# Substitutions in a nanobody against a Phd/YefM family antitoxin

Target, a type II toxin-antitoxin system Phd/YefM family antitoxin: MKITQTRVKQYNSTYKTVISVDGIPICITRSNKRASDIVSYLSGYEVEINDGKLKKQLDKIRVGK

Starting nanobody binder, numbered sequentially: QVQLVQSGGGLVQAGGSLRLSCAASVRLSDILEMGWYRQAPGKQRELVADIYSFGGTDYADSGKGRFTISRDNAKNTVYLQMNRLKPEDTAVYYCHALPIKNMEEYAWGQGTQVTVSS

Folding the sequences together gives this model.
């Protein structure tokens, strides 16, 4: 599993981070901490994901590999 | 290019409710993020709410607890339910979307006027 991060410029000149797995975009966030936590969670580390809908999606990716 | 067609909006008294709609020209599964910005006269465009492909949402503080973003995948449409409207919610509301295939550029809808009278 290859995890990548890409920045996307917002209307107000801030950035969000897109997280992709094997070249497929899976989520986007403006929080550097959330982006780091998502990458760590997908890599197998014990990290708390406080958004239940996001966690369900990440679990499908982590389990199905 | 993704086309976004907005509907809903109009004039409502304070305390009332409106639902905005934004229909996309592609399947919502091909869109990483959709949401709304708003712009009041003389102000910069500001975030209202975003909904993500995984189903998560983010809300600006100004509408938190009063506004709900949702989607209907069968209709390729995202909704903004606005409750307990206040005169300060008066603005043009713009839908936006980030397509998965072109993550460098957001698509924008044409705008919908919302006017809340006291």

All structures and effects on binding here are computed predictions, not measurements.

## Step 1: glutamate 33 to tyrosine, methionine 103 to glutamine, tyrosine 106 to serine

Problem: How do these CDR1 and CDR3 substitutions affect the starting binder?

Solution: Predicted binding is much weaker, with no reliable pose. Glu33 had a salt bridge to target Lys16, Met103 touched target Val18 and Pro25, and Tyr106 hydrogen-bonded to target Gln10. Any of these may be missed.

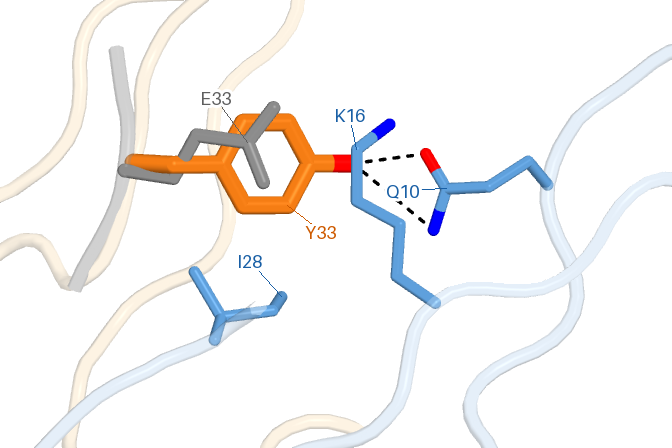
Glutamate 33 to tyrosine near target Gln10, Lys16 and Ile28, with old side chains gray, new orange and target blue. The close-ups each come from a single predicted structure, whose polar contacts are dashed; the description keeps to bonds found in a majority of the models.

## Step 2: phenylalanine 54 to valine, leucine 98 to alanine, tyrosine 106 to phenylalanine

Problem: What does trimming these side chains do?

Solution: It is predicted to impair binding, leaving the pose uncertain. Smaller residues may not cover target Cys27, Leu54 and Gln57 as binder Phe54 did, or target Val8 as Leu98 did.

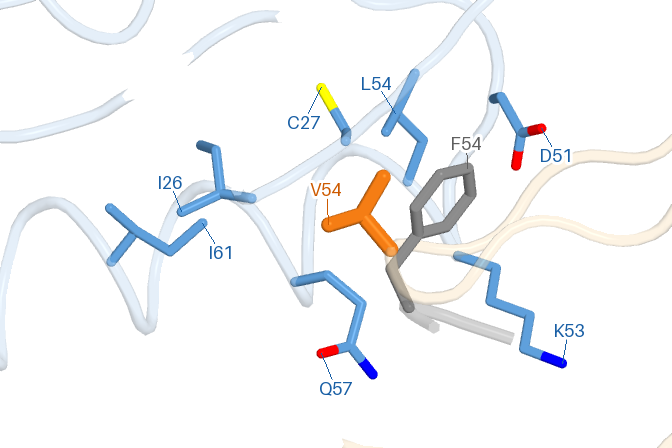
Phenylalanine 54 to valine near target Cys27, Leu54 and Gln57.

## Step 3: glutamate 33 to tryptophan, phenylalanine 54 to isoleucine, isoleucine 100 to leucine

Problem: How does a hydrophobic substitution in each CDR fare?

Solution: The modelled interface improves, making this the current lead. In a shifted pose, Trp33 trades a salt bridge for packing on target Val8, Lys16 and Ile28, while binder Asp58 pairs with Lys16. Ile54 lies along the target strand from Pro25 to Ile28, and Leu100 grazes Pro25. Broader nonpolar contact may explain the gain.

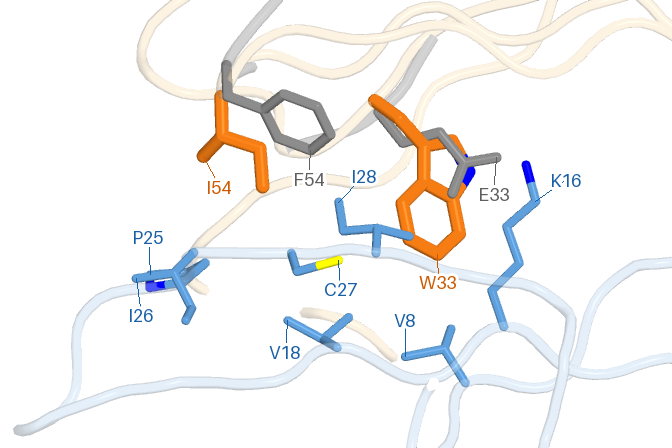
Phenylalanine 54 to isoleucine and glutamate 33 to tryptophan near target Lys16 and Pro25 to Ile28.

## Step 4: tyrosine 52 to glutamate, serine 53 to leucine, isoleucine 54 to leucine

Problem: What follows from rewriting this CDR2 stretch?

Solution: Predicted binding is stronger, and the substitutions carry forward. Glu52 replaces a hydrogen bond to target Lys16 with a salt bridge. Leu53 adds contact with target Pro25, while binder Leu54 stays on that strand. Charge pairing and added packing plausibly both contribute.

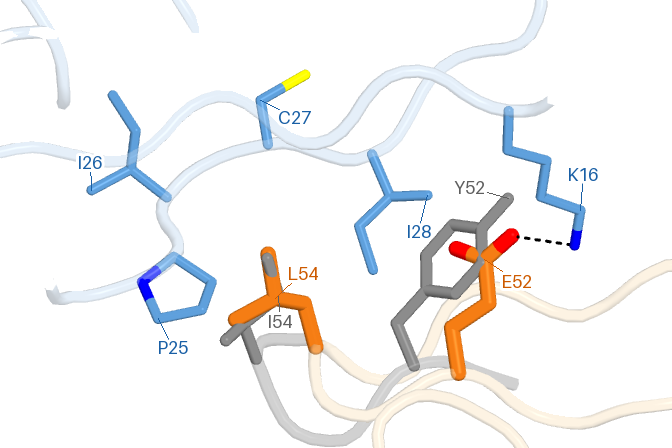
Isoleucine 54 to leucine and tyrosine 52 to glutamate near target Lys16, Pro25 and Cys27.

## Step 5: glutamate 104 to arginine, tyrosine 106 to methionine

Problem: How does the current lead respond to this CDR3 pair?

Solution: The modelled interface deteriorates sharply. Met106 still touches target Gln10 but loses Tyr106's hydrogen bonds to the backbone of target Lys9 and Tyr11, a likely cost. Neither residue at 104 makes steady contact.

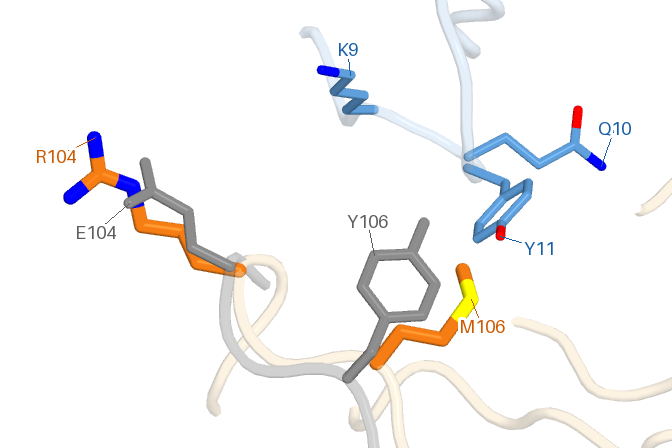
Tyrosine 106 to methionine and glutamate 104 to arginine near target Lys9, Gln10 and Tyr11.

## Step 6: glycine 56 to leucine, leucine 98 to isoleucine, tyrosine 106 to methionine

Problem: What if Met106 has different partners?

Solution: The set is predicted to diminish binding greatly. The binder shifts, with Leu56 reaching target Arg34 and Leu54, and Ile98 meeting target Gln10. These contacts apparently cannot offset losses that include Tyr106's hydrogen bonds.

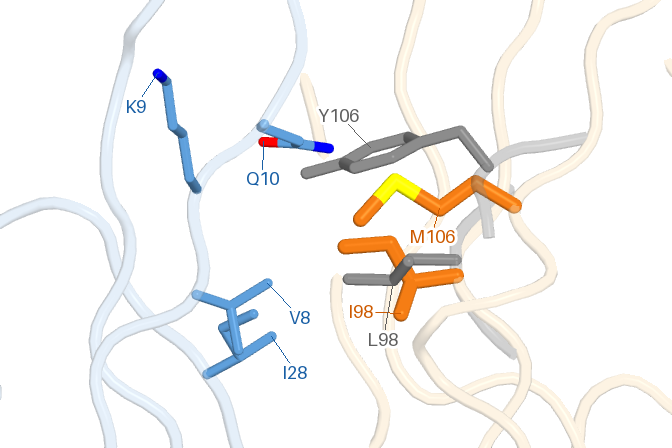
Tyrosine 106 to methionine and leucine 98 to isoleucine near target Val8, Lys9 and Gln10.

## Step 7: tryptophan 33 to leucine, glycine 56 to leucine, leucine 98 to isoleucine

Problem: What if position 33 changes instead of 106?

Solution: Predicted binding is essentially unchanged, so the current lead stays. As the pose moves, Leu33 keeps only target Ile28, while Leu56 gains target Arg34 and Leu54. Gains and losses may cancel.

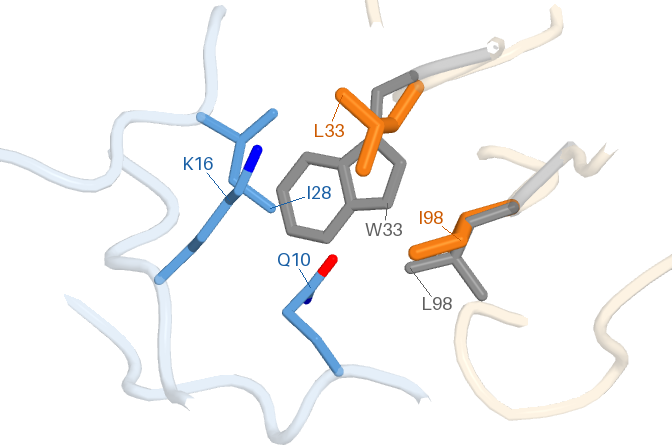
Tryptophan 33 to leucine and leucine 98 to isoleucine near target Gln10, Lys16 and Ile28.

## Step 8: glutamate 52 to histidine, leucine 54 to valine

Problem: How do these CDR2 replacements compare?

Solution: They are predicted to impair binding severely, and no dependable pose emerges. Histidine lacks the negative charge that paired with target Lys16, and valine may be too short for the target's Pro25 to Cys27 stretch.

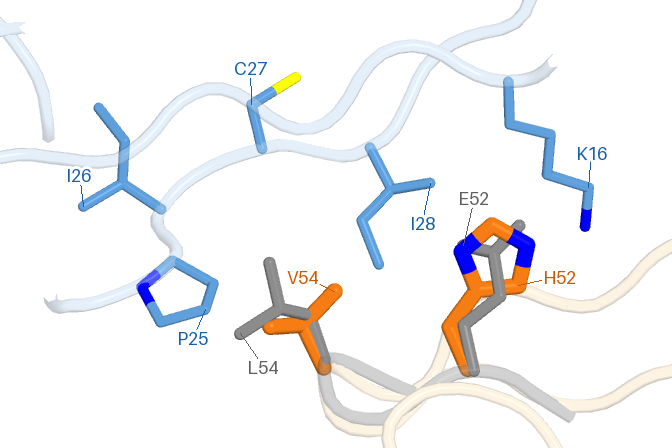
Leucine 54 to valine and glutamate 52 to histidine near target Lys16, Pro25 and Cys27.

## Step 9: glycine 56 to leucine, tyrosine 106 to methionine

Problem: What do these two do with Leu98 retained?

Solution: Predicted binding is far weaker, with placement uncertain. Leu56 was tolerated in step 7, so suspicion falls on losing Tyr106's hold on target Lys9 to Tyr11.

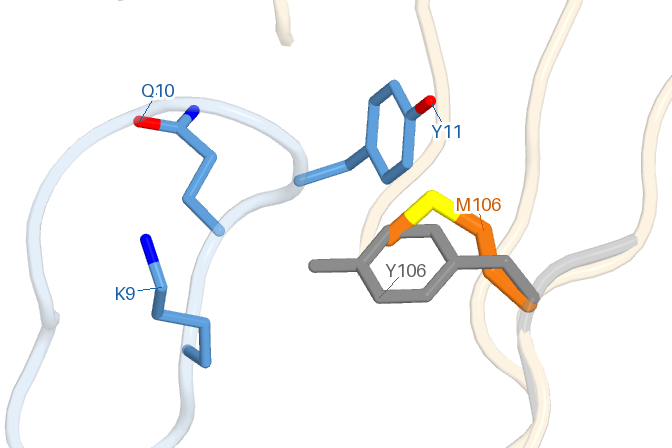
Tyrosine 106 to methionine near target Lys9, Gln10 and Tyr11.

## Step 10: tryptophan 33 to leucine, glutamate 104 to arginine, tyrosine 106 to methionine

Problem: What happens when Leu33 joins step 5's pair?

Solution: The modelled interface deteriorates relative to the current lead, though less than in step 5. The binder repositions, Leu33 rests on target Lys16 and Ile28, and Met106 only brushes target Gln10. Leu33 seems to soften the loss.

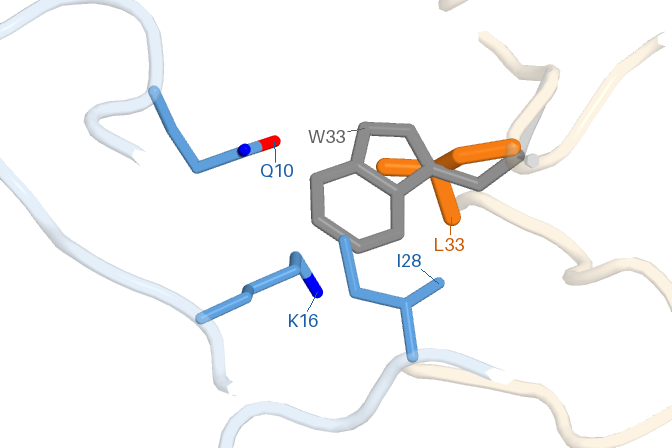
Tryptophan 33 to leucine near target Gln10, Lys16 and Ile28.

## Step 11: tryptophan 33 to isoleucine, glutamate 52 to valine, leucine 100 to phenylalanine

Problem: How does this nonpolar trio fare?

Solution: Predicted binding is much weaker. In a shifted pose, Ile33 touches target Val8, Val18 and Ile28, Val52 lines target Pro25 to Ile28, and Phe100 meets Pro25. This packing perhaps cannot replace Glu52's salt bridge to target Lys16.

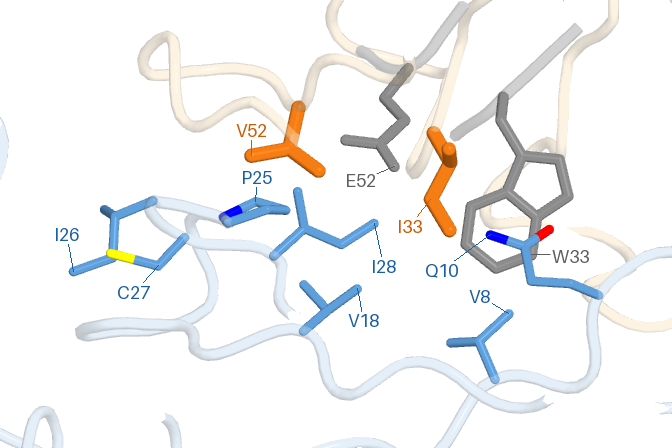
Tryptophan 33 to isoleucine and glutamate 52 to valine near target Val18, Pro25 and Ile28.

## Step 12: leucine 32 to valine, tryptophan 33 to isoleucine, leucine 53 to serine

Problem: What do smaller CDR1 and CDR2 side chains do?

Solution: They are predicted to diminish binding greatly, leaving no trustworthy pose. The original residues together covered target Val8, Val18, Pro25 and Ile28, which may now be poorly buried.

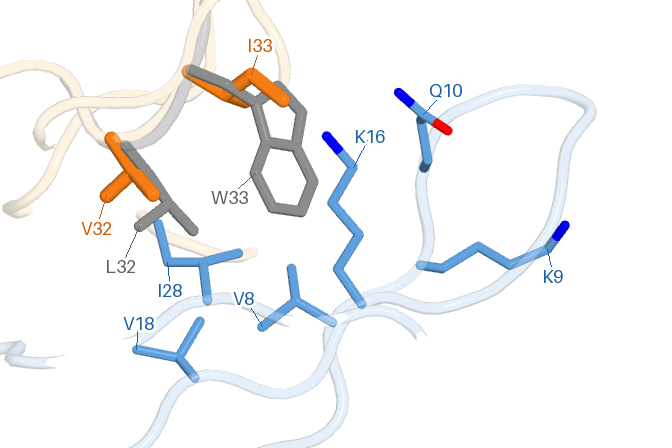
Tryptophan 33 to isoleucine and leucine 32 to valine near target Val8, Val18 and Ile28.

## Step 13: tryptophan 33 to leucine, glutamate 104 to arginine

Problem: How does step 10 turn out with Tyr106 retained?

Solution: The pair is predicted to boost binding and becomes the current lead. Leu33 keeps target Lys16 and Ile28, releasing Val8 and Gln10, while Arg104 makes no steady contact. In the new pose, Glu52 pairs with target Arg34 and hydrogen-bonds to the target's Ile28 backbone. The smaller Leu33 may permit this shift. Comparison with step 10 isolates tyrosine as preferable to methionine at 106.

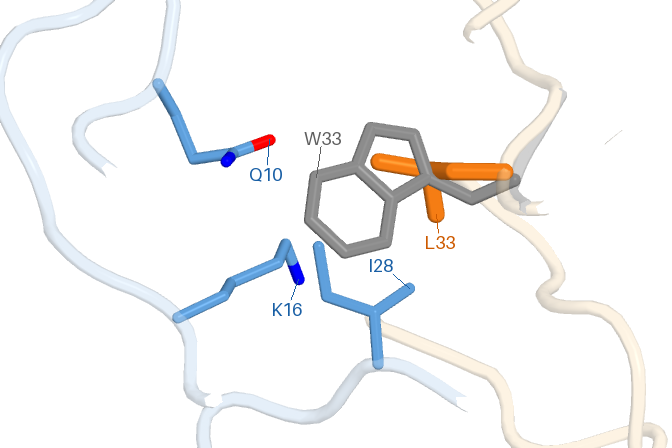
Tryptophan 33 to leucine near target Gln10, Lys16 and Ile28.

## Step 14: leucine 33 to arginine, glutamate 52 to valine, leucine 54 to isoleucine

Problem: What does a more positive binding face do?

Solution: The modelled interface deteriorates badly, and the pose is unresolved. Arg33 may repel target Lys16, and Val52 cannot pair with target Arg34. Ile54 might also alter packing on target Cys27, Leu54 and Gln57.

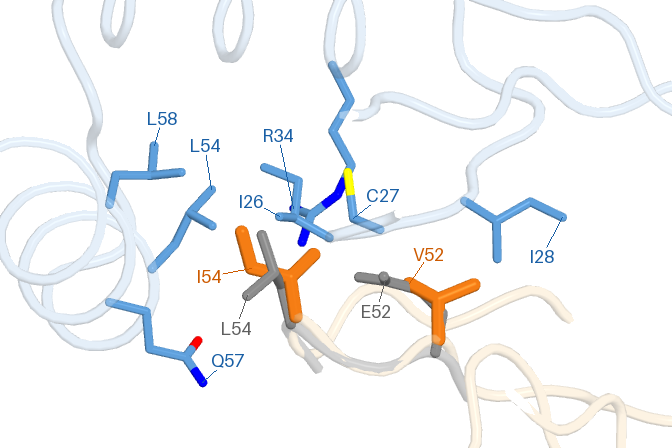
Leucine 54 to isoleucine and glutamate 52 to valine near target Cys27, Arg34 and Leu54.

## Step 15: leucine 53 to serine, glycine 55 to leucine, aspartate 58 to lysine

Problem: How does this CDR2 combination behave?

Solution: Predicted binding is far weaker, without a credible pose. Lys58 puts positive charge where aspartate paired with target Lys16 and Arg30. Ser53 may forfeit packing on target Ile26, and replacing noncontacting Gly55 could strain the loop.

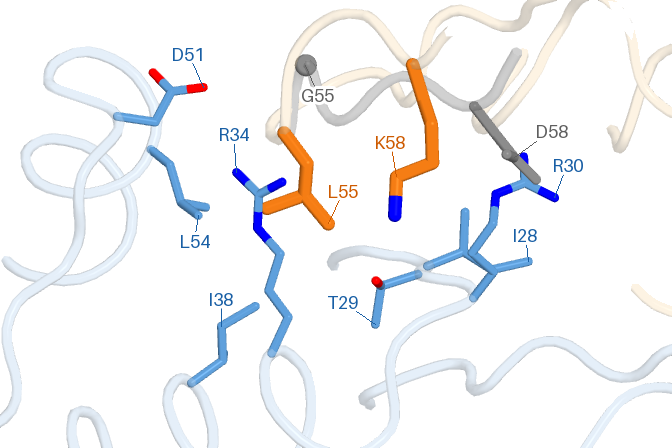
Glycine 55 to leucine and aspartate 58 to lysine near target Ile28, Arg30 and Arg34.

## Step 16: leucine 32 to serine, leucine 53 to proline, glycine 56 to proline

Problem: What do a serine and two prolines do?

Solution: They are predicted to impair binding severely, with no clear placement. Ser32 probably cannot replace leucine against target Val18, Cys27 and Ile28, and prolines may distort CDR2 beside target Ile26 and Arg34.

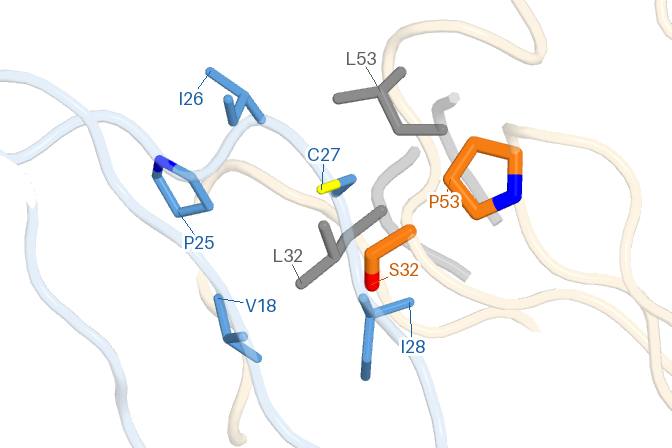
Leucine 32 to serine and leucine 53 to proline near target Val18, Ile26 and Ile28.

## The resulting design

The best design comes from step 13 and combines steps 3, 4 and 13. Its predicted binding is much stronger than the starting binder's, with moderate confidence in the interface.

Final sequence: QVQLVQSGGGLVQAGGSLRLSCAASVRLSDILLMGWYRQAPGKQRELVADIELLGGTDYADSGKGRFTISRDNAKNTVYLQMNRLKPEDTAVYYCHALPLKNMREYAWGQGTQVTVSS

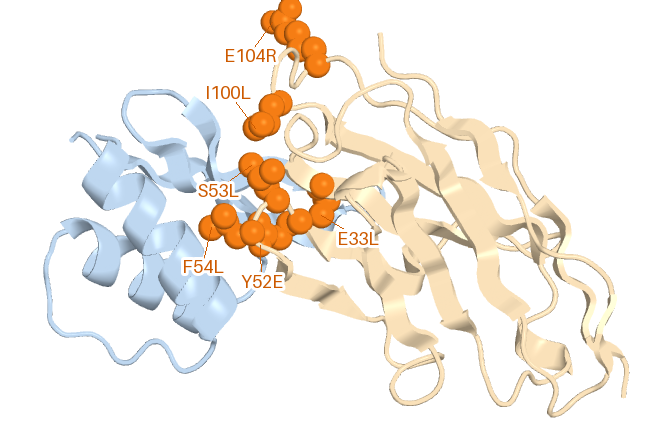
The final complex, target pale blue and binder pale orange, with side chains that differ from the start as orange spheres.

## What this target wants

The predictions favor nonpolar cover for target Val18 and the Pro25 to Ile28 strand, supplied by binder leucines 32, 33, 53, 54 and 100, and Met103. They also favor acidic binder residues: Asp50 facing target Lys16, Glu52 facing Arg34, and Asp58 facing Lys16 and Arg30. Framework Tyr37, Arg45 and Trp108 pack against target Tyr11.

Tyrosine is preferred at binder position 106, although it makes no steady contact in the final pose to explain why. The predictions disfavor methionine there, as well as combinations that remove the acid at 52, put positive charge at 33 or 58, shrink Leu32 or Leu53, or add prolines to CDR2. Because substitutions came in groups, most individual preferences remain inferences.